Client: The target is an archaeal heavy-metal-associated domain-containing protein.

Target sequence: MRMLFFVTGLTCQECADKLEAHIQKMPGVNGAALMVNGRFIIDCDEDRAEEIANEVLTSAPKAQGEVVAKRIQ

Starting nanobody: QVQLVESGGALVQPGGSLRLSCAASGFTSDDTRMRWYRQAPGKEREWVAGIRDDGGYAKYEDSVKGRFTISRDDARNTVYLQMNSLKPEDTAVYYCAKITVDSSDTLNTYWGQGTQVTVSS

Modelled complex:
């Protein structure tokens, strides 16, 4: 199952890499890619999708202050 | 045809070192990411380390940080995992993965066959 988020306010490359890795390591994540344009694409097991989506939304502001993620697919 | 081939897995004593290799071929995507995972018997596969092709920062799972180093040789299309101070809990099949994203935001994950690492006295 594919999910797509748009992440705004992320200006630190190390912070972006930490956020990507945090999601990538979650059980049921088959692949995660945080693009330089702010698109965050995640392929995951369907039965874990809601848990993973909630983690993206809550982890983005923790990665760097004032960062926001919004699910768009 | 895209392909990932892992090598370097072996039986080693606690405190020992190993270097795993993952040779990639047939990839043409500009937006790629290389990862190491491991899976112990009866457990879910877990992420170990990751690096981006664009020279992004290397990232590590907490229990391997300071002991494992991911690196790459772009001339050989190969990613390495240097594993030092190995512990019995590092025993697992180690998998290389490559993640590509195309212009339609389609994410594909490619897996190698795995290489067995056993840490035992």
């Amino acid at each position: 199952m594919r999910m797509l988020f748009f992440v705004t306010g992320l200006t630190c490359q190390e912070c972006a890499d930490k956020l990507e890795a945090h999601i990538q390591k979650m059980p049921g994540v088959n692949g995660a890619a945080l693009m330089v344009n702010g698109r965050f694409i995640i392929d995951c097991d369907e039965d874990r999708a809601e848990e993973i989506a909630n983690e993206v939304l809550t982890s983005a502001p923790k990665a760097q202050g004032e960062v926001v993620a919004k699910r768009i697919q | 045809q895209v392909q990932l081939v892992e090598s370097g897995g072996a039986l080693v004593q606690p405190g020992g070192s190993l270097r795993l290799s993952c040779a990639a071929s047939g990839f043409t995507s500009d937006d790629t990411r290389m990862r190491w995972y491991r899976q112990a018997p009866g457990k879910e596969r877990e992420w170990v380390a990751g690096i981006r092709d664009d020279g992004g920062y290397a990232k590590y799972e907490d229990s391997v940080k300071g002991r494992f180093t991911i690196s790459r040789d772009d001339a050989r299309n190969t990613v390495y995992l240097q594993m030092n101070s190995l512990k019995p809990e590092d025993t697992a099949v180690y998998y290389c993965a490559k993640i590509t994203v195309d212009s339609s935001d389609t994410l594909n994950t490619y897996w190698g066959q795995g290489t067995q690492v056993t840490v035992s006295s």

Consultant: Every structure here is a computed model, and every outcome is a prediction drawn from it, not a measurement.

Client: Numbering sequentially along each chain, what do the binder swaps R33A, V101P and T109Q do?

Consultant: Arg33 salt-bridges target Glu20 and hydrogen-bonds to Leu34's backbone. Val101 rests against target Met35 and Ile41, and Thr109 bonds to target Asn30's backbone. Predicted binding is greatly reduced, and no reliable complex forms. Losing the arginine may matter, but the three effects cannot be separated.

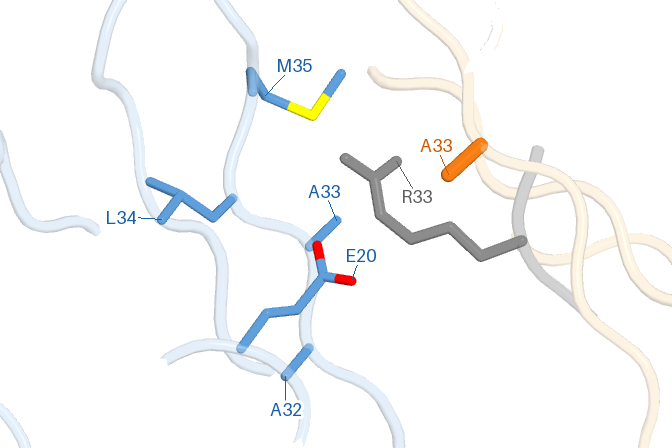
R33A near target Glu20 and Leu34, with the old side chain gray, the new one orange and target residues blue. The close-ups each come from a single predicted structure, whose polar contacts are dashed; the discussion ignores those that don't recur across predictions.

Client: What about I99Y and L107W?

Consultant: Both original CDR3 residues lie against target Gly31, with Leu107 also meeting Ala32 and Ile41. This design comes out far behind in the prediction. Its placement is uncertain; perhaps two large rings cannot fit against that strand.

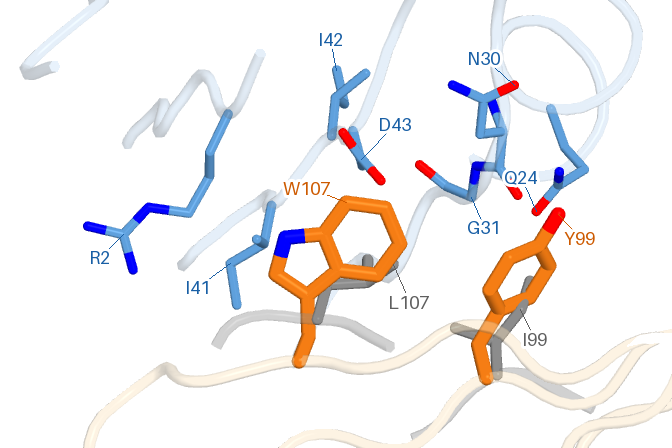
L107W and I99Y, overlaid on the earlier pose, near target Gly31 and Ile41.

Client: And Y57S with T106S?

Consultant: Tyr57 in CDR2 leans on target Glu14, while Thr106 grazes target Arg2. Predicted affinity rises, making this the incumbent. Ser57 hydrogen-bonds to Glu14 and keeps a backbone bond to target Asp17; Ser106 changes little. A small polar group probably suits this acidic stretch of helix.

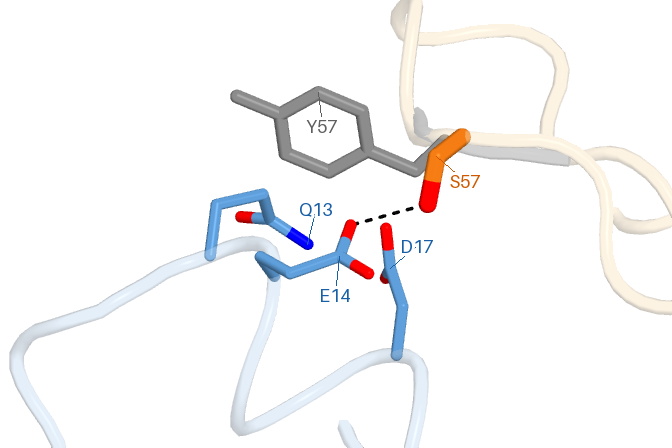
Y57S beside target Glu14 and Asp17.

Client: How do R52L, T100V and S104E fare?

Consultant: Arg52 salt-bridges target Asp17 and Glu20; the other two have no lasting contact. There is a predicted gain, and all three swaps carry forward. Leu52 rests against the same acids without pairing charges, while Glu104 meets target Arg39 through packing and a backbone hydrogen bond. That attachment may outweigh the lost bridges, although binder Asp105 also leaves Arg39.

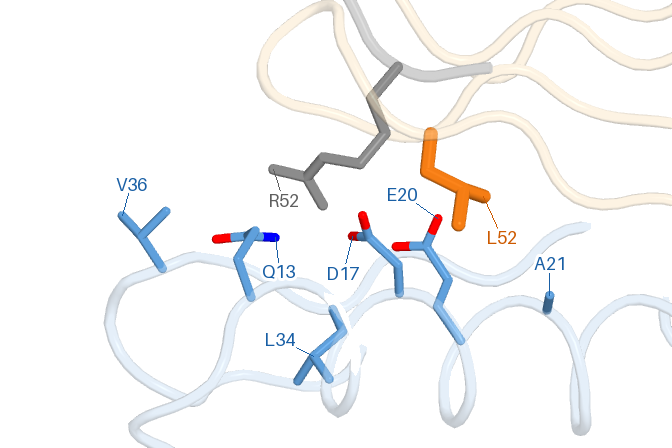
R52L beside target Asp17 and Glu20.

Client: What happens with R35I and L107Y?

Consultant: Arg35 pairs with target Glu20, and Leu107 covers target Gly31, Ala32 and Ile41. Predicted affinity falls sharply. Tyr107 adds hydrogen bonds, including one to target Asp43, but Ile35 only brushes target Gln24, and binder Tyr37 loses its bond to that glutamine. The new bonds apparently cannot offset the lost polar contacts on the helix.

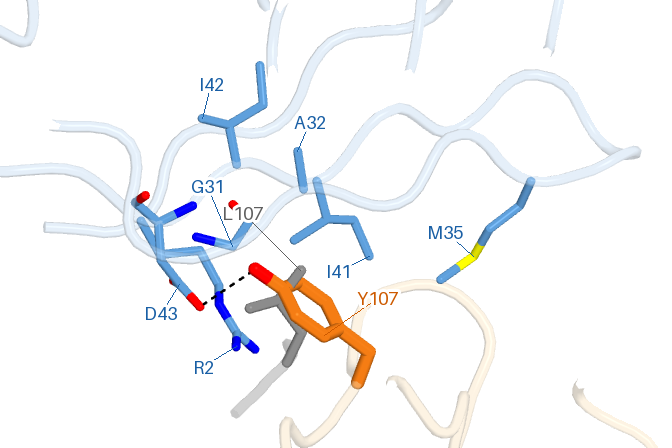
L107Y among target Arg2, Gly31, Ile41 and Asp43.

Client: And I99T plus E104Q?

Consultant: Ile99 sits on target Gly31, and Glu104 on target Arg39. The pair is predicted to be severely damaging. With no dependable pose, I can only suggest that less nonpolar surface and a lost charge near Arg39 may both contribute.

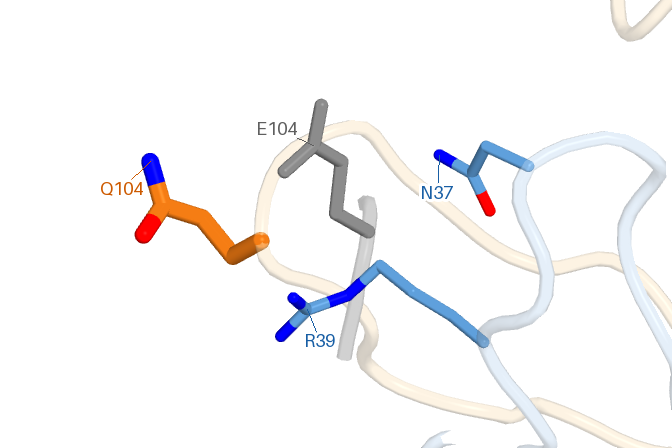
E104Q, overlaid on the earlier pose, near target Asn37 and Arg39.

Client: What about L52R with D102I?

Consultant: Leu52 touches target Asp17 and Glu20; Asp102 has no regular partner. Predicted binding is improved, and this becomes the incumbent. Arg52 regains both salt bridges, while Ile102 stays off the target. Charge pairing is the likely benefit, which suggests that leucine earlier advanced thanks to its companion swaps.

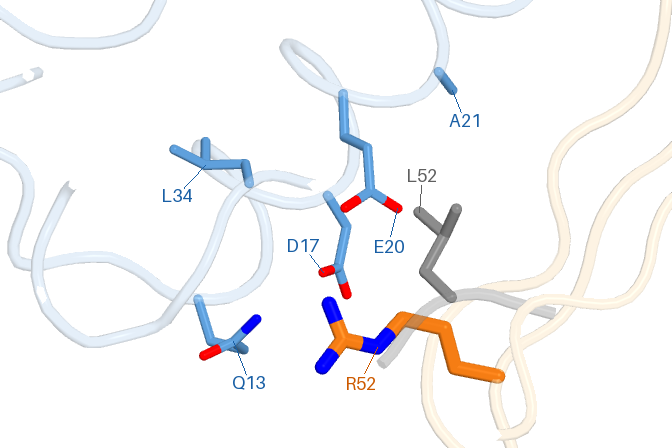
L52R beside target Asp17 and Glu20.

Client: How about D53S, G56D and I99T?

Consultant: Of these, only Ile99 holds a contact, with target Gly31. The design comes out behind in the prediction. Thr99 merely skims that area, binder Ser57 loses its bond to target Glu14, and binder Glu104 its backbone bond to target Arg39. Threonine may fill the space less well, or the acidic helix may repel Asp56.

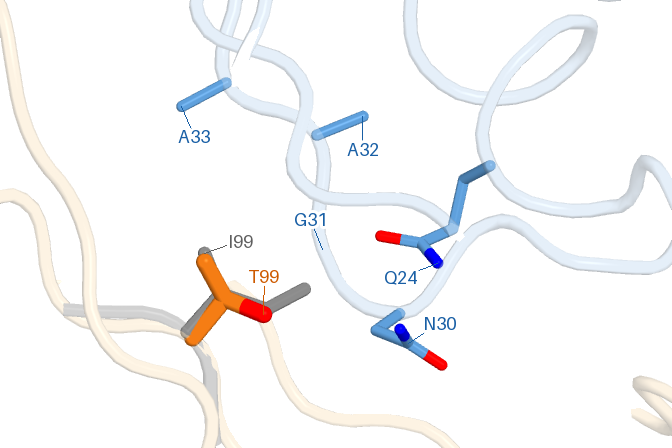
I99T near target Gln24, Asn30 and Gly31.

Client: And M34W with S106D?

Consultant: Met34 does not engage the target, whereas Ser106 lies against target Arg2. Predicted binding is essentially unchanged, so the incumbent stays. Trp34 finds no partner. Asp106 salt-bridges Arg2, but binder Arg52 loses its bridge to target Asp17, so the effects may cancel.

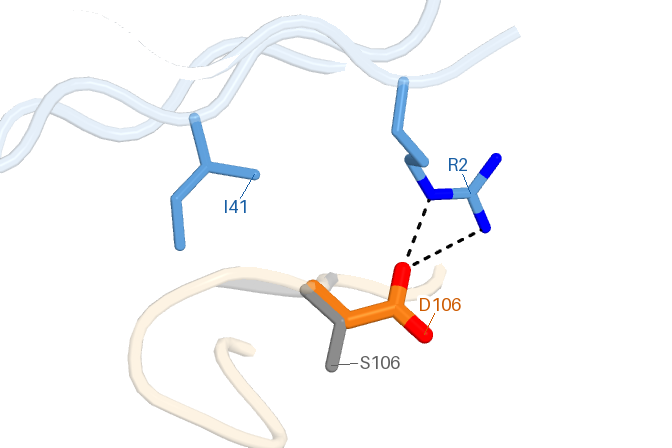
S106D near target Arg2 and Ile41.

Client: What do D54G and G55S do?

Consultant: Neither CDR2 position keeps hold of the target. The swaps are predicted to be advantageous and join the incumbent. Both remain out of steady contact, while binder Tyr37 gains a bond to target Gln24's backbone and binder Arg52 loses its bridge to target Glu20. These contacts do not clearly explain the gain; altered loop shape is one possibility.

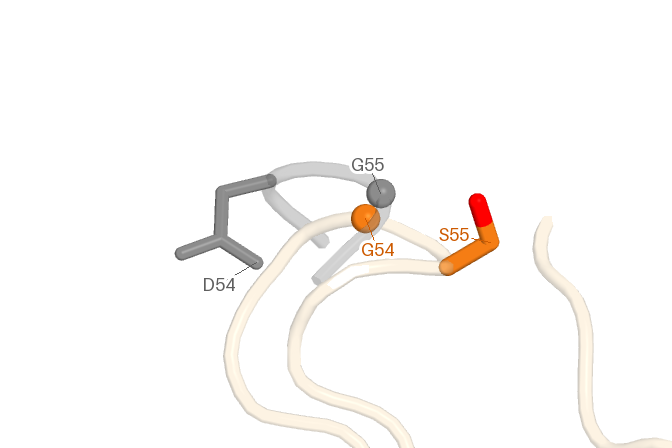
D54G and G55S, with no target residue close enough to draw.

Client: What if G56D and I99T come without D53S?

Consultant: Gly56 now grazes target Glu14 and Asp17, and Ile99 lightly touches the area around target Gly31. The result is a predicted loss. Asp56 has no stable contact, Thr99 reaches less of the target, and binder Tyr37 loses its new bond. Charge repulsion and poorer filling both remain plausible.

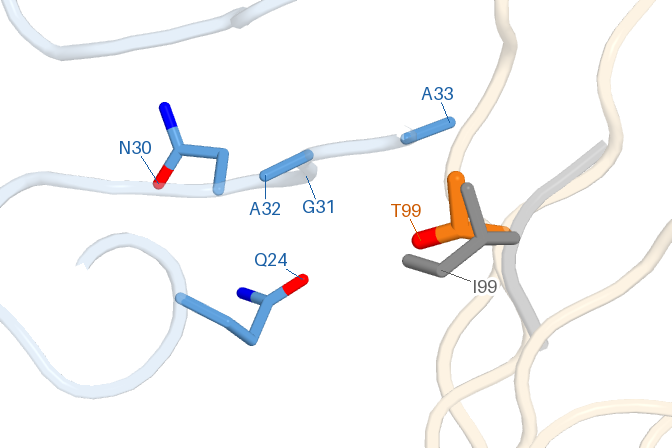
I99T near target Asn30, Gly31 and Ala32.

Client: And R33I, I99S and T109Q?

Consultant: Arg33 holds target Glu20, Ala33 and Leu34, Ile99 skims the strand, and Thr109 bonds to target Asn30. Predicted affinity falls steeply, with no trustworthy pose to inspect. Isoleucine cannot reproduce arginine's polar bonds, though any of the swaps could contribute.

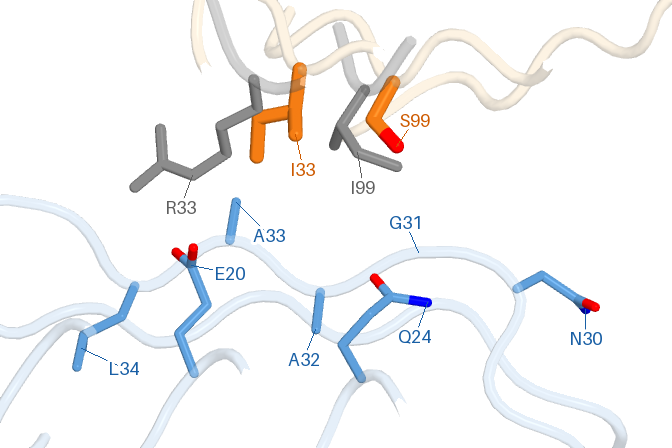
R33I and I99S near target Glu20, Gly31 and Leu34.

Client: How do K59G, I99L and L107V compare?

Consultant: Lys59 salt-bridges target Glu14 and lies along Asp17, Lys18 and Ala21 of that helix. Ile99 and Leu107 face the strand around target Gly31. The predicted loss is large. Gly59 gives up the helix contacts, Leu99 meets target Ala33, and Val107 keeps target Ile41 but leaves Gly31 and Ala32. The shorter side chains at 59 and 107 probably leave gaps.

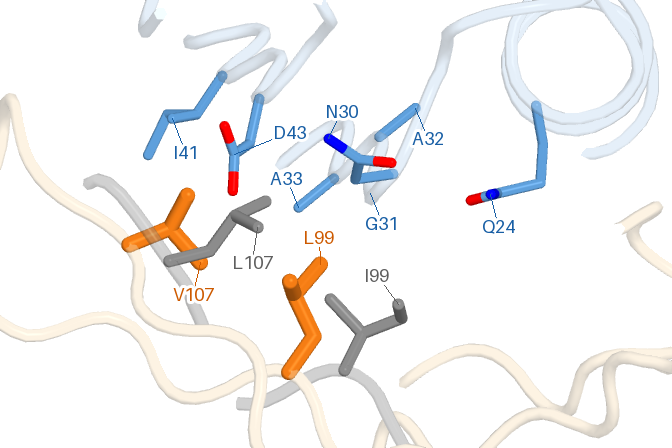
L107V and I99L near target Gly31, Ala33 and Ile41.

Client: What about R33L, R35Y and D105I?

Consultant: Both arginines pair with target Glu20, while Asp105 hydrogen-bonds to target Gln73 and, through its backbone, Arg2. Predicted binding is strongly reduced. Leu33 still touches target Glu20 and Ala33, Tyr35 meets target Gln24, and Ile105 meets target Leu4, but none makes a polar bond. Packing alone seems a poor substitute here.

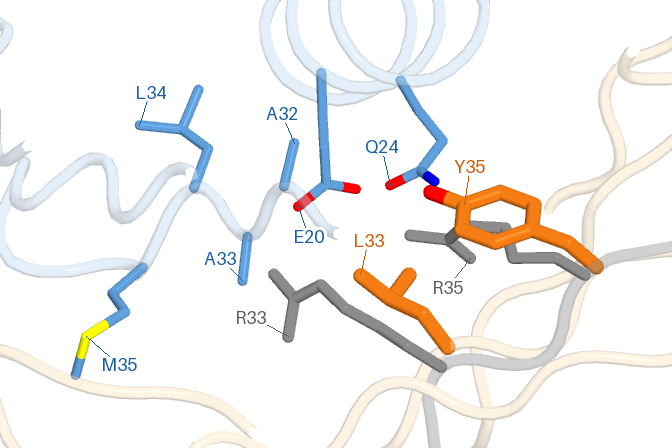
R33L and R35Y near target Glu20 and Gln24.

Client: And G56L, S106D and T109I?

Consultant: Gly56 brushes the acidic helix, Ser106 touches target Arg2, and Thr109 bonds to target Asn30's backbone. This combination is predicted to be damaging. Leu56 makes little contact, Asp106 bridges to Arg2, and Ile109 spreads over target Asn30, Gly31 and Asp43 without the hydrogen bond. Since S106D was tolerated in an earlier design, the lost hydroxyl or the bulk at 56 is the likelier cause.

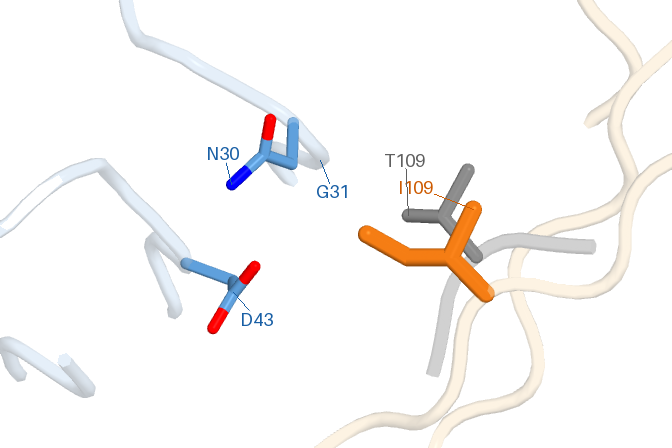
T109I near target Asn30, Gly31 and Asp43.

Client: What follows from D53S and S57Y?

Consultant: Asp53 has no persistent contact, and Ser57 now only grazes target Asp17. The design comes out far behind in the prediction. Ser53 stays unengaged, while Tyr57 presses on target Asp17 and Lys18, and binder Lys59 loses its hold on target Glu14 and Asp17. The ring may crowd the lysine, which fits the earlier gain with serine.

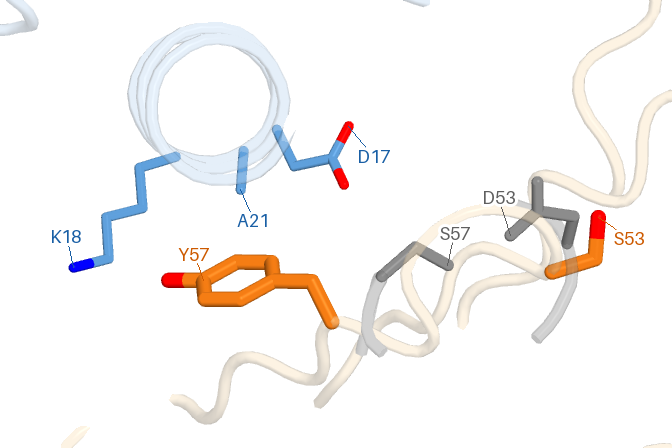
S57Y and D53S with target Asp17, Lys18 and Ala21.

Client: Which design is best overall?

Consultant: The incumbent carrying D54G, G55S, Y57S, T100V, D102I, S104E and T106S. Its predicted binding is greatly improved over the start, and its interface is modelled with confidence.

Final sequence: QVQLVESGGALVQPGGSLRLSCAASGFTSDDTRMRWYRQAPGKEREWVAGIRDGSGSAKYEDSVKGRFTISRDDARNTVYLQMNSLKPEDTAVYYCAKIVVISEDSLNTYWGQGTQVTVSS

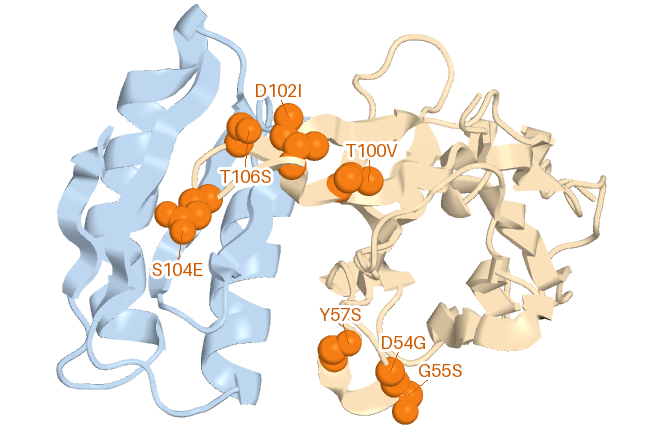
The whole final complex, with the target pale blue, the binder pale orange and side chains that differ from the start as orange spheres.

Client: So what does this target want from a binder?

Consultant: The predictions favor positive side chains along its acidic helix: binder Arg33 and Arg35 at target Glu20, Arg52 at target Asp17, and Lys59 at target Glu14. The binder's framework aromatics support them, Tyr37 bonding to target Gln24 and Trp47 lying on target Ala21 and Lys25.

Against the strands, they favor medium-sized aliphatic residues in CDR3, namely Ile99, Val101 and Leu107. Around these sit polar contacts: Glu104 with target Arg39, Asp105 with target Arg2 and Gln73, and Thr109 with target Asn30's backbone. Binder position 57 appears to prefer a small polar residue.

They disfavor designs that remove the charges at binder positions 33, 35 or 59, make 99 polar, resize 107, put tyrosine at 57, or replace Gly56 or Thr109. Because the swaps come in groups, each single-position preference remains an inference.